Our target is a selenoprotein W-related protein from Undibacterium, or possibly one domain of it. Its site is mostly helical, mixing exposed hydrophobic side chains with acidic ones, and our binder is a 112-residue nanobody.

Here is the target: MISNINIGGSAITAESVAHAHAVTITYCRPCGFAASAINTAAALRMQLGLDADLISSKSGKFEVSVNGRAVAKKSGYGFPEEWQIVDAVAAALEIA

And here is the starting nanobody: EVQLVESGGGLVQAGGSLRLSCVASGIDLDTFGMAWYRQPPGNERDWVATIIRERTLYADSVKGRFTVSRDNAKNTLYLQMNSLEPEDTATYYCWDLKRKIWGQGTLVTVSS

The two are predicted to dock like this:
Amino acid sequence: MISNINIGGSAITAESVAHAHAVTITYCRPCGFAASAINTAAALRMQLGLDADLISSKSGKFEVSVNGRAVAKKSGYGFPEEWQIVDAVAAALEIA
Amino acid sequence: EVQLVESGGGLVQAGGSLRLSCVASGIDLDTFGMAWYRQPPGNERDWVATIIRERTLYADSVKGRFTVSRDNAKNTLYLQMNSLEPEDTATYYCWDLKRKIWGQGTLVTVSS
Repeated sequence: MISNINIGGSAITAESVAHAHAVTITYCRPCGFAASAINTAAALRMQLGLDADLISSKSGKFEVSVNGRAVAKKSGYGFPEEWQIVDAVAAALEIA
Repeated sequence: EVQLVESGGGLVQAGGSLRLSCVASGIDLDTFGMAWYRQPPGNERDWVATIIRERTLYADSVKGRFTVSRDNAKNTLYLQMNSLEPEDTATYYCWDLKRKIWGQGTLVTVSS
């Protein structure tokens, strides 16, 4: 299993195609969460070398997913801090 | 004042090894995470590796040859570079993820 998948370079093997990592940020555009999504994408690019996909949504969510599984999200207590998001994404990529 | 100072660069033959160090000075860092970047002559800075807590990630071009690590007691980040290739020639920089500061850089030249 490949644990260190890199964005922007393609080190594809037969197994890595099945385990390719997709990082998405789903955010509520009508809620005004676009800035948070853009800042989060920038942090992931600068700190982990990842290019995240930004996906707008109508729901009130702000959610960062790795391979379709949410690893960080806005809760009733507010937005996760940038470092928490980066940590959660890095952890998810290592395990996958 | 917080500073990041890289060292350990130099001239090395292809196939050789070097270990780079990045020392934080001026204050104890809460080293949430650190990254290595490199800037080949005449090119943009490219991401090389990241360490967050105990997790490590690497660019495809260095995977299996480079290892990032750190010594918490010395507040020091390391990059062990093995099987060096001429394409690894660059100025290497460390980056503090939380404070978003760059080091001064250390030059690595790999001769054929």

All the structures and binding effects I describe are computed predictions, with no laboratory measurement behind them. Numbering runs sequentially along each chain, without an antibody scheme.

At the outset, the nanobody's framework meets the target from Met46 to Gly49, helped by Thr50 of CDR2 and Trp95 and Leu97 of CDR3. CDR1 and CDR2 reach the target helix running from Trp83 to Glu94. Each round mutates the best nanobody so far, which I call the parent sequence.

We begin with phenylalanine 32 to tyrosine, in CDR1, and isoleucine 52 to tryptophan, in CDR2. Predicted affinity for this variant goes down. Phe32 rests on the target's Trp83, Val86 and Asp87, while Ile52 only grazes the target. The variant cannot be placed reliably, so crowding by the larger side chains is only a guess.

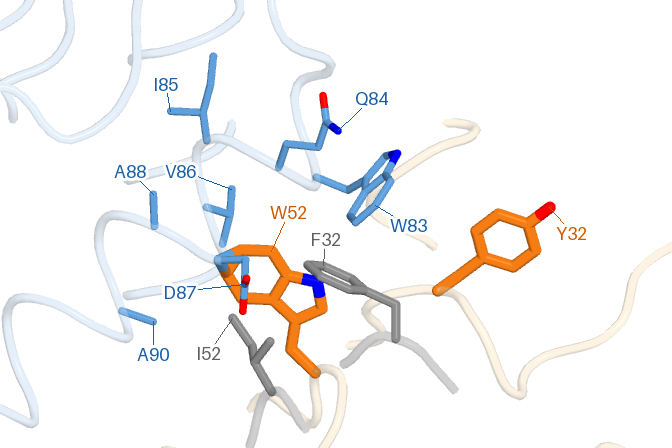
Isoleucine 52 to tryptophan and phenylalanine 32 to tyrosine near target Trp83, Val86 and Asp87, with old side chains gray, new ones orange and target residues blue. Only one of the repeated predictions is pictured each time, with dashes for its possible hydrogen bonds; the text follows the consensus of the predictions, so the two can differ.

Introducing arginine 55 to leucine, in CDR2, with leucine 97 to phenylalanine is predicted to raise binding. Position 55 gives up salt bridges to the target's Asp87 and Glu94 and settles against its Ala90 and Leu93. Phe97 keeps the contact with target Gln47 and adds Val86. The pose shifts, and the backbone of the nanobody's Glu54 now hydrogen-bonds to target Glu94. Better hydrophobic packing may outweigh the lost charge pairing, though neither mutation can claim the credit alone. Both enter the parent sequence.

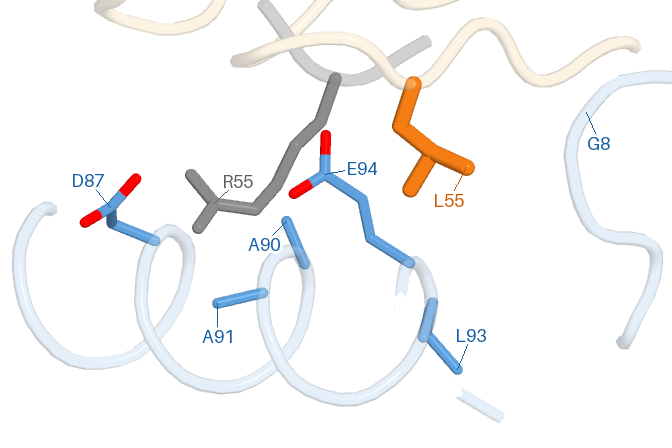
Arginine 55 to leucine beside target Asp87, Ala90, Leu93 and Glu94.

Next come leucine 57 to arginine, in CDR2, and lysine 98 to arginine, in CDR3. Relative to the parent sequence, the predicted association is essentially unaltered. Arg57 still lies against the target's Leu48, adding a hydrogen bond to its backbone and contact with target Leu50. Arg98 leans on target Trp83, as the lysine did. The pose moves and the nanobody's Glu54 loses its hydrogen bond, so gains and losses may cancel. We keep neither mutation.

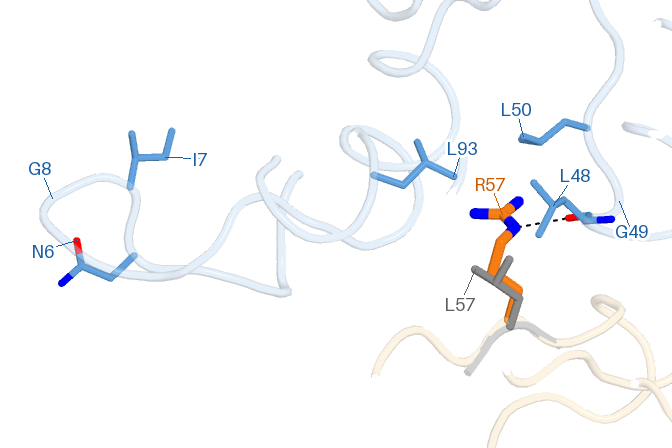
Leucine 57 to arginine beside target Leu48, Gly49 and Leu50.

With glutamate 54 to aspartate and phenylalanine 97 to tyrosine, predicted affinity falls. Glu54 bonds to the target through its backbone, which aspartate could in principle do too. Tyrosine brings a hydroxyl to a ring that sits against target Gln47 and Val86. No dependable pose emerges to tell us which matters.

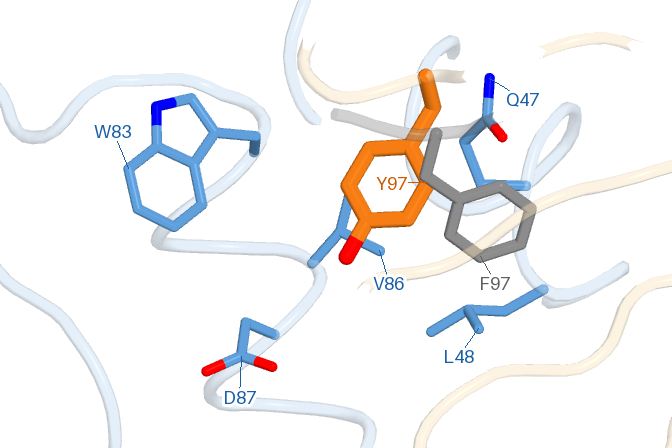
Phenylalanine 97 to tyrosine near target Gln47, Trp83 and Val86.

Introducing leucine 55 to tyrosine on its own is expected to lower binding sharply. Leucine fits against the target's Ala90 and Leu93, whereas the tyrosine variant has no convincing placement. I infer that this patch suits a flexible aliphatic chain better than a broad, rigid ring.

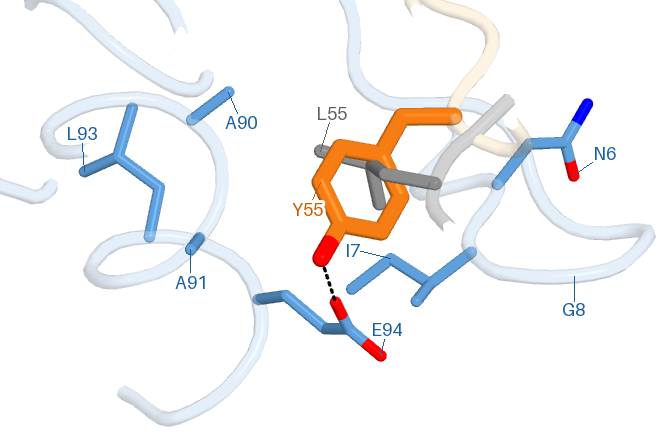
Leucine 55 to tyrosine near target Ala90, Leu93 and Glu94.

Now take arginine 53 to tyrosine and leucine 57 to methionine, both in CDR2. Relative to the parent sequence, they greatly weaken the modelled association. Arg53 forms salt bridges with the target's Asp87 and Glu94, which neutral tyrosine cannot replace. Position 57 has already accepted arginine, so I suspect position 53, although the mutations come together and the pose is uncertain.

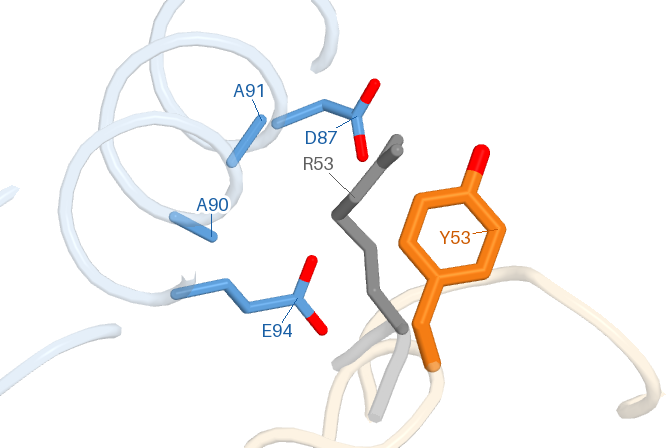
Arginine 53 to tyrosine near target Asp87 and Glu94, with the variant laid onto the parent's pose.

For leucine 55 to arginine with phenylalanine 97 to isoleucine, predicted affinity drops. These replace the leucine on target Ala90 and Leu93 and the ring on target Gln47 and Val86, and the complex is no longer placed with confidence. That agrees with round two, but again leaves the positions entangled.

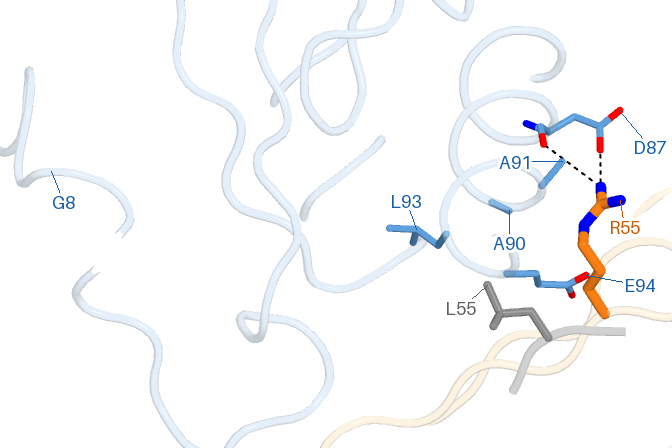
Leucine 55 to arginine near target Asp87, Ala90, Leu93 and Glu94.

Introducing threonine 50 to glutamate is predicted to lower binding substantially. Thr50 hydrogen-bonds to the backbone of the target's Gln47. Glutamate is longer and charged, and would be a poor partner for a backbone carbonyl. It probably cannot fit this close approach, though there is no trustworthy pose to inspect.

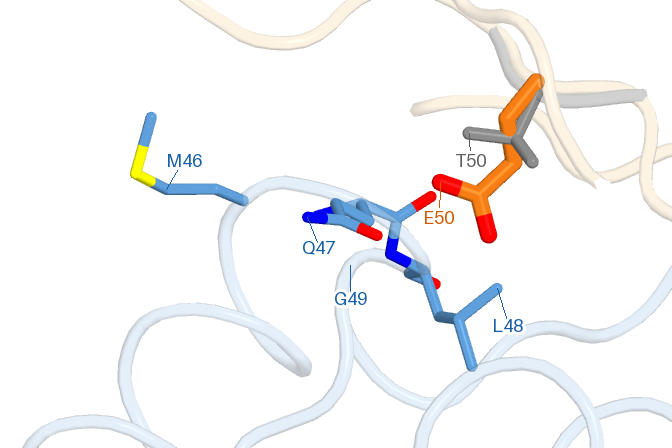
Threonine 50 to glutamate near target Met46 through Gly49, with the variant laid onto the parent's pose.

Relative to the parent sequence, phenylalanine 32 to leucine leaves the predicted association about the same. Leucine touches the target's Trp83 just as phenylalanine does, so this contact seems not to need an aromatic ring. The parent keeps Phe32.

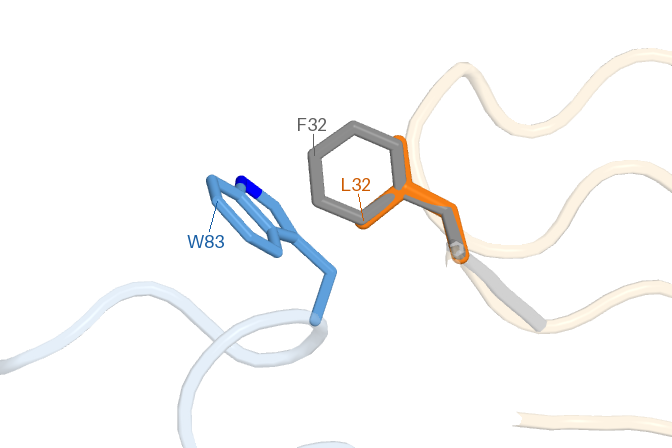
Phenylalanine 32 to leucine beside target Trp83, with the old binder laid onto the new pose.

When we combine phenylalanine 32 to leucine with arginine 53 to histidine, predicted affinity goes down steeply. Leucine alone was harmless, so this points to histidine. Short and mostly neutral, it is unlikely to bridge the target's Asp87 and Glu94 as arginine does, and no reliable pose is found.

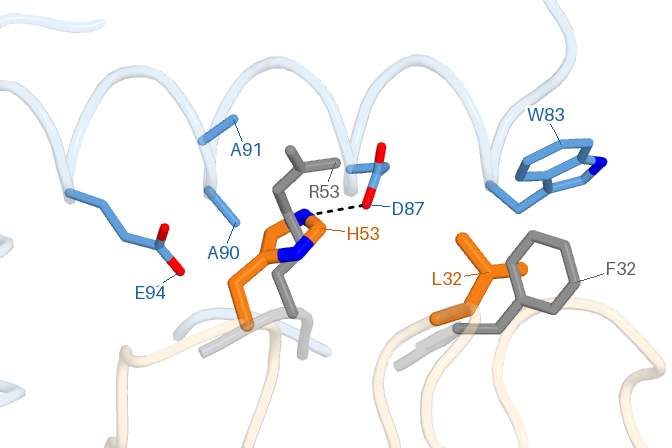
Arginine 53 to histidine and phenylalanine 32 to leucine near target Trp83, Asp87 and Glu94.

Introducing lysine 98 to phenylalanine is expected to raise binding greatly. Both side chains contact the target's Trp83, but a flat ring plausibly covers the indole better than a thin lysine chain. Elsewhere, the nanobody's Phe32 regains contact with target Val86, and its Tyr37 stops packing against target Met46. Phe98 joins the parent sequence.

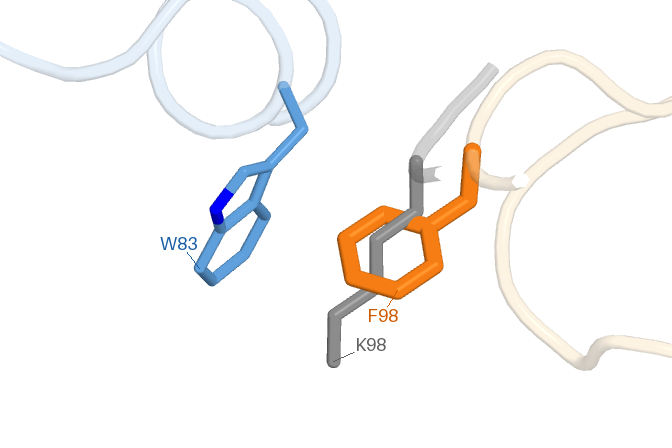
Lysine 98 to phenylalanine beside target Trp83.

Then we have phenylalanine 98 to arginine and lysine 100 to aspartate, both in CDR3. Relative to the parent sequence, they strengthen the predicted association. Arg98 stays on the target's Trp83, where its flat, charged end could suit the indole. Asp100 abandons the salt bridge to target Glu82 and finds no lasting partner. The nanobody's Leu55 picks up target Glu94, while Arg53 loses some packing and Glu54 its hydrogen bond. These contacts don't explain the gain, and Arg98 brought no evident benefit in round three. We carry both mutations forward.

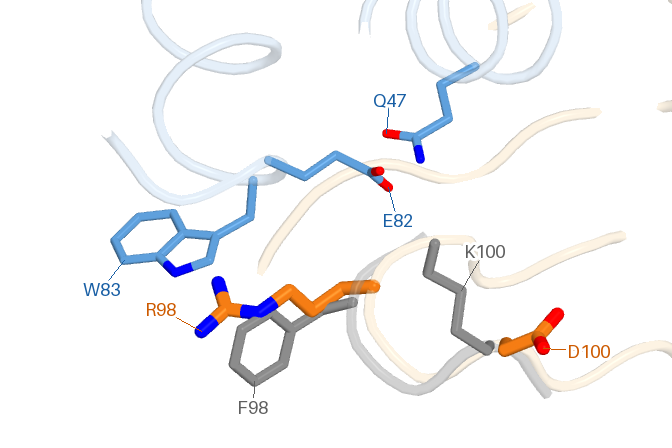
Phenylalanine 98 to arginine and lysine 100 to aspartate near target Glu82 and Trp83.

For phenylalanine 32 to glutamine with isoleucine 52 to valine, predicted affinity stays about level. Phe32 now lies against the target's Asp87, and glutamine lets that contact go as the pose shifts. Valine still reaches target Ala90, as isoleucine did. Position 32 seems to contribute little here, and the parent stands.

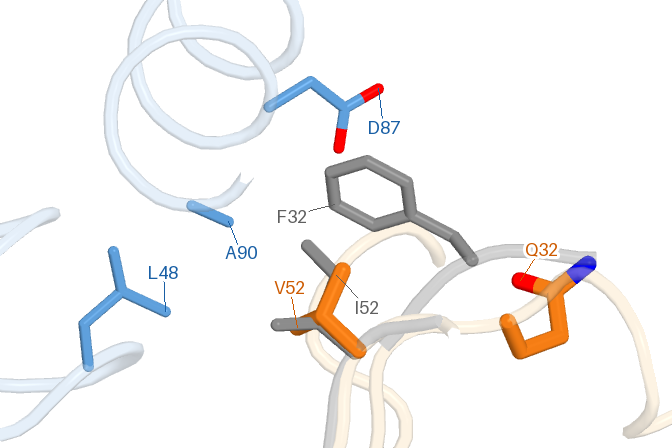
Isoleucine 52 to valine and phenylalanine 32 to glutamine near target Asp87 and Ala90, with the old binder laid onto the new pose.

Introducing phenylalanine 32 to isoleucine with arginine 98 to lysine is predicted to lower binding. The pose moves, position 32 leaves the target's Asp87, and position 98 leaves its Trp83. Since the Asp87 contact just proved dispensable, uncovering Trp83 is the likelier cost, though this pair cannot establish it.

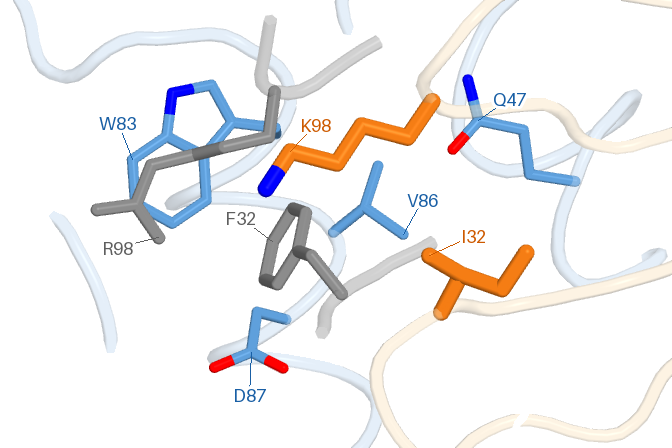
Phenylalanine 32 to isoleucine and arginine 98 to lysine near target Trp83 and Asp87.

Now consider glutamate 54 to serine and phenylalanine 97 to tryptophan. Relative to the parent sequence, the modelled association is far weaker. Yet Ser54 hydrogen-bonds to the target's Glu94, which glutamate hardly touched. Trp97 adds a hydrogen bond to target Gln47 and reaches Trp83 and Val86 in a shifted pose. The contacts don't account for the loss, and they warn us that a busier interface need not be a better one.

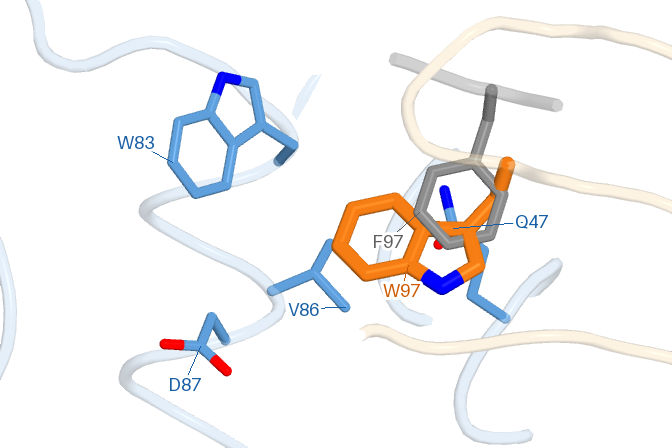
Phenylalanine 97 to tryptophan beside target Gln47, Trp83 and Val86.

With arginine 53 to lysine and phenylalanine 97 to leucine, predicted affinity falls a long way, and no credible pose remains. Lysine keeps the charge but lacks the broad guanidinium group with which arginine engages the target's Asp87 and Glu94. Leucine removes the ring from target Gln47. Either could contribute.

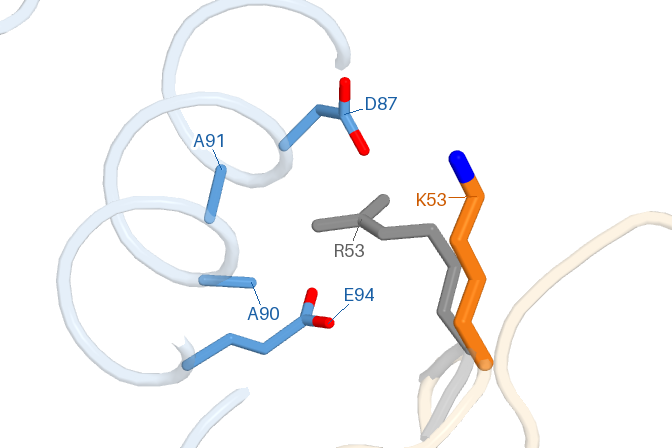
Arginine 53 to lysine near target Asp87 and Glu94, with the variant laid onto the parent's pose.

The best design is therefore the parent from round twelve, carrying arginine 55 to leucine, leucine 97 to phenylalanine, lysine 98 to arginine and lysine 100 to aspartate. It is predicted to bind far better than the start, with a confidently modelled interface.

Here is its sequence: EVQLVESGGGLVQAGGSLRLSCVASGIDLDTFGMAWYRQPPGNERDWVATIIRELTLYADSVKGRFTVSRDNAKNTLYLQMNSLEPEDTATYYCWDFRRDIWGQGTLVTVSS

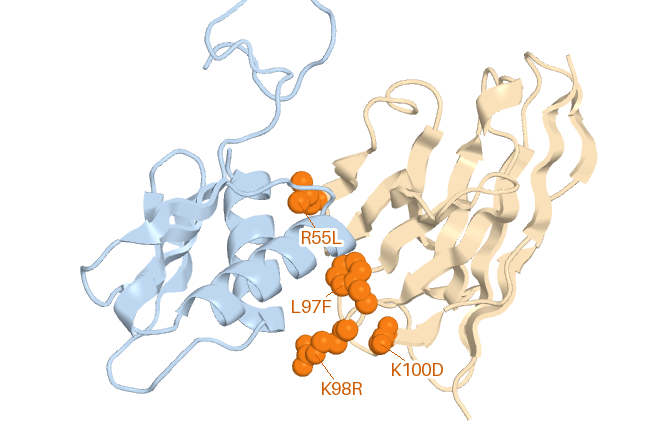
The whole final complex, with the target pale blue, the nanobody pale orange and side chains that differ from the start as orange spheres.

So what does this target want from a binder? Along its acidic helix, the predictions favor arginine at nanobody position 53 to engage target Asp87 and Glu94, leucine at 55 against target Ala90 and Leu93, and a modest aliphatic residue at 52. At target Met46 through Gly49, they favor the small, polar Thr50, supported by the nanobody's Tyr37, Trp47 and Trp95, which were never varied. In CDR3 they favor phenylalanine at 97 against target Gln47, though it was never changed alone. Over target Trp83, they favor phenylalanine at 98, or better still arginine there together with aspartate at 100.

Nanobody positions 32 and 57 look more forgiving, and the starting salt bridges from 55 and 100 appear expendable. The predictions argue against glutamate at 50, tyrosine at 55, replacing Arg53, and choosing a mutation simply because it adds contacts.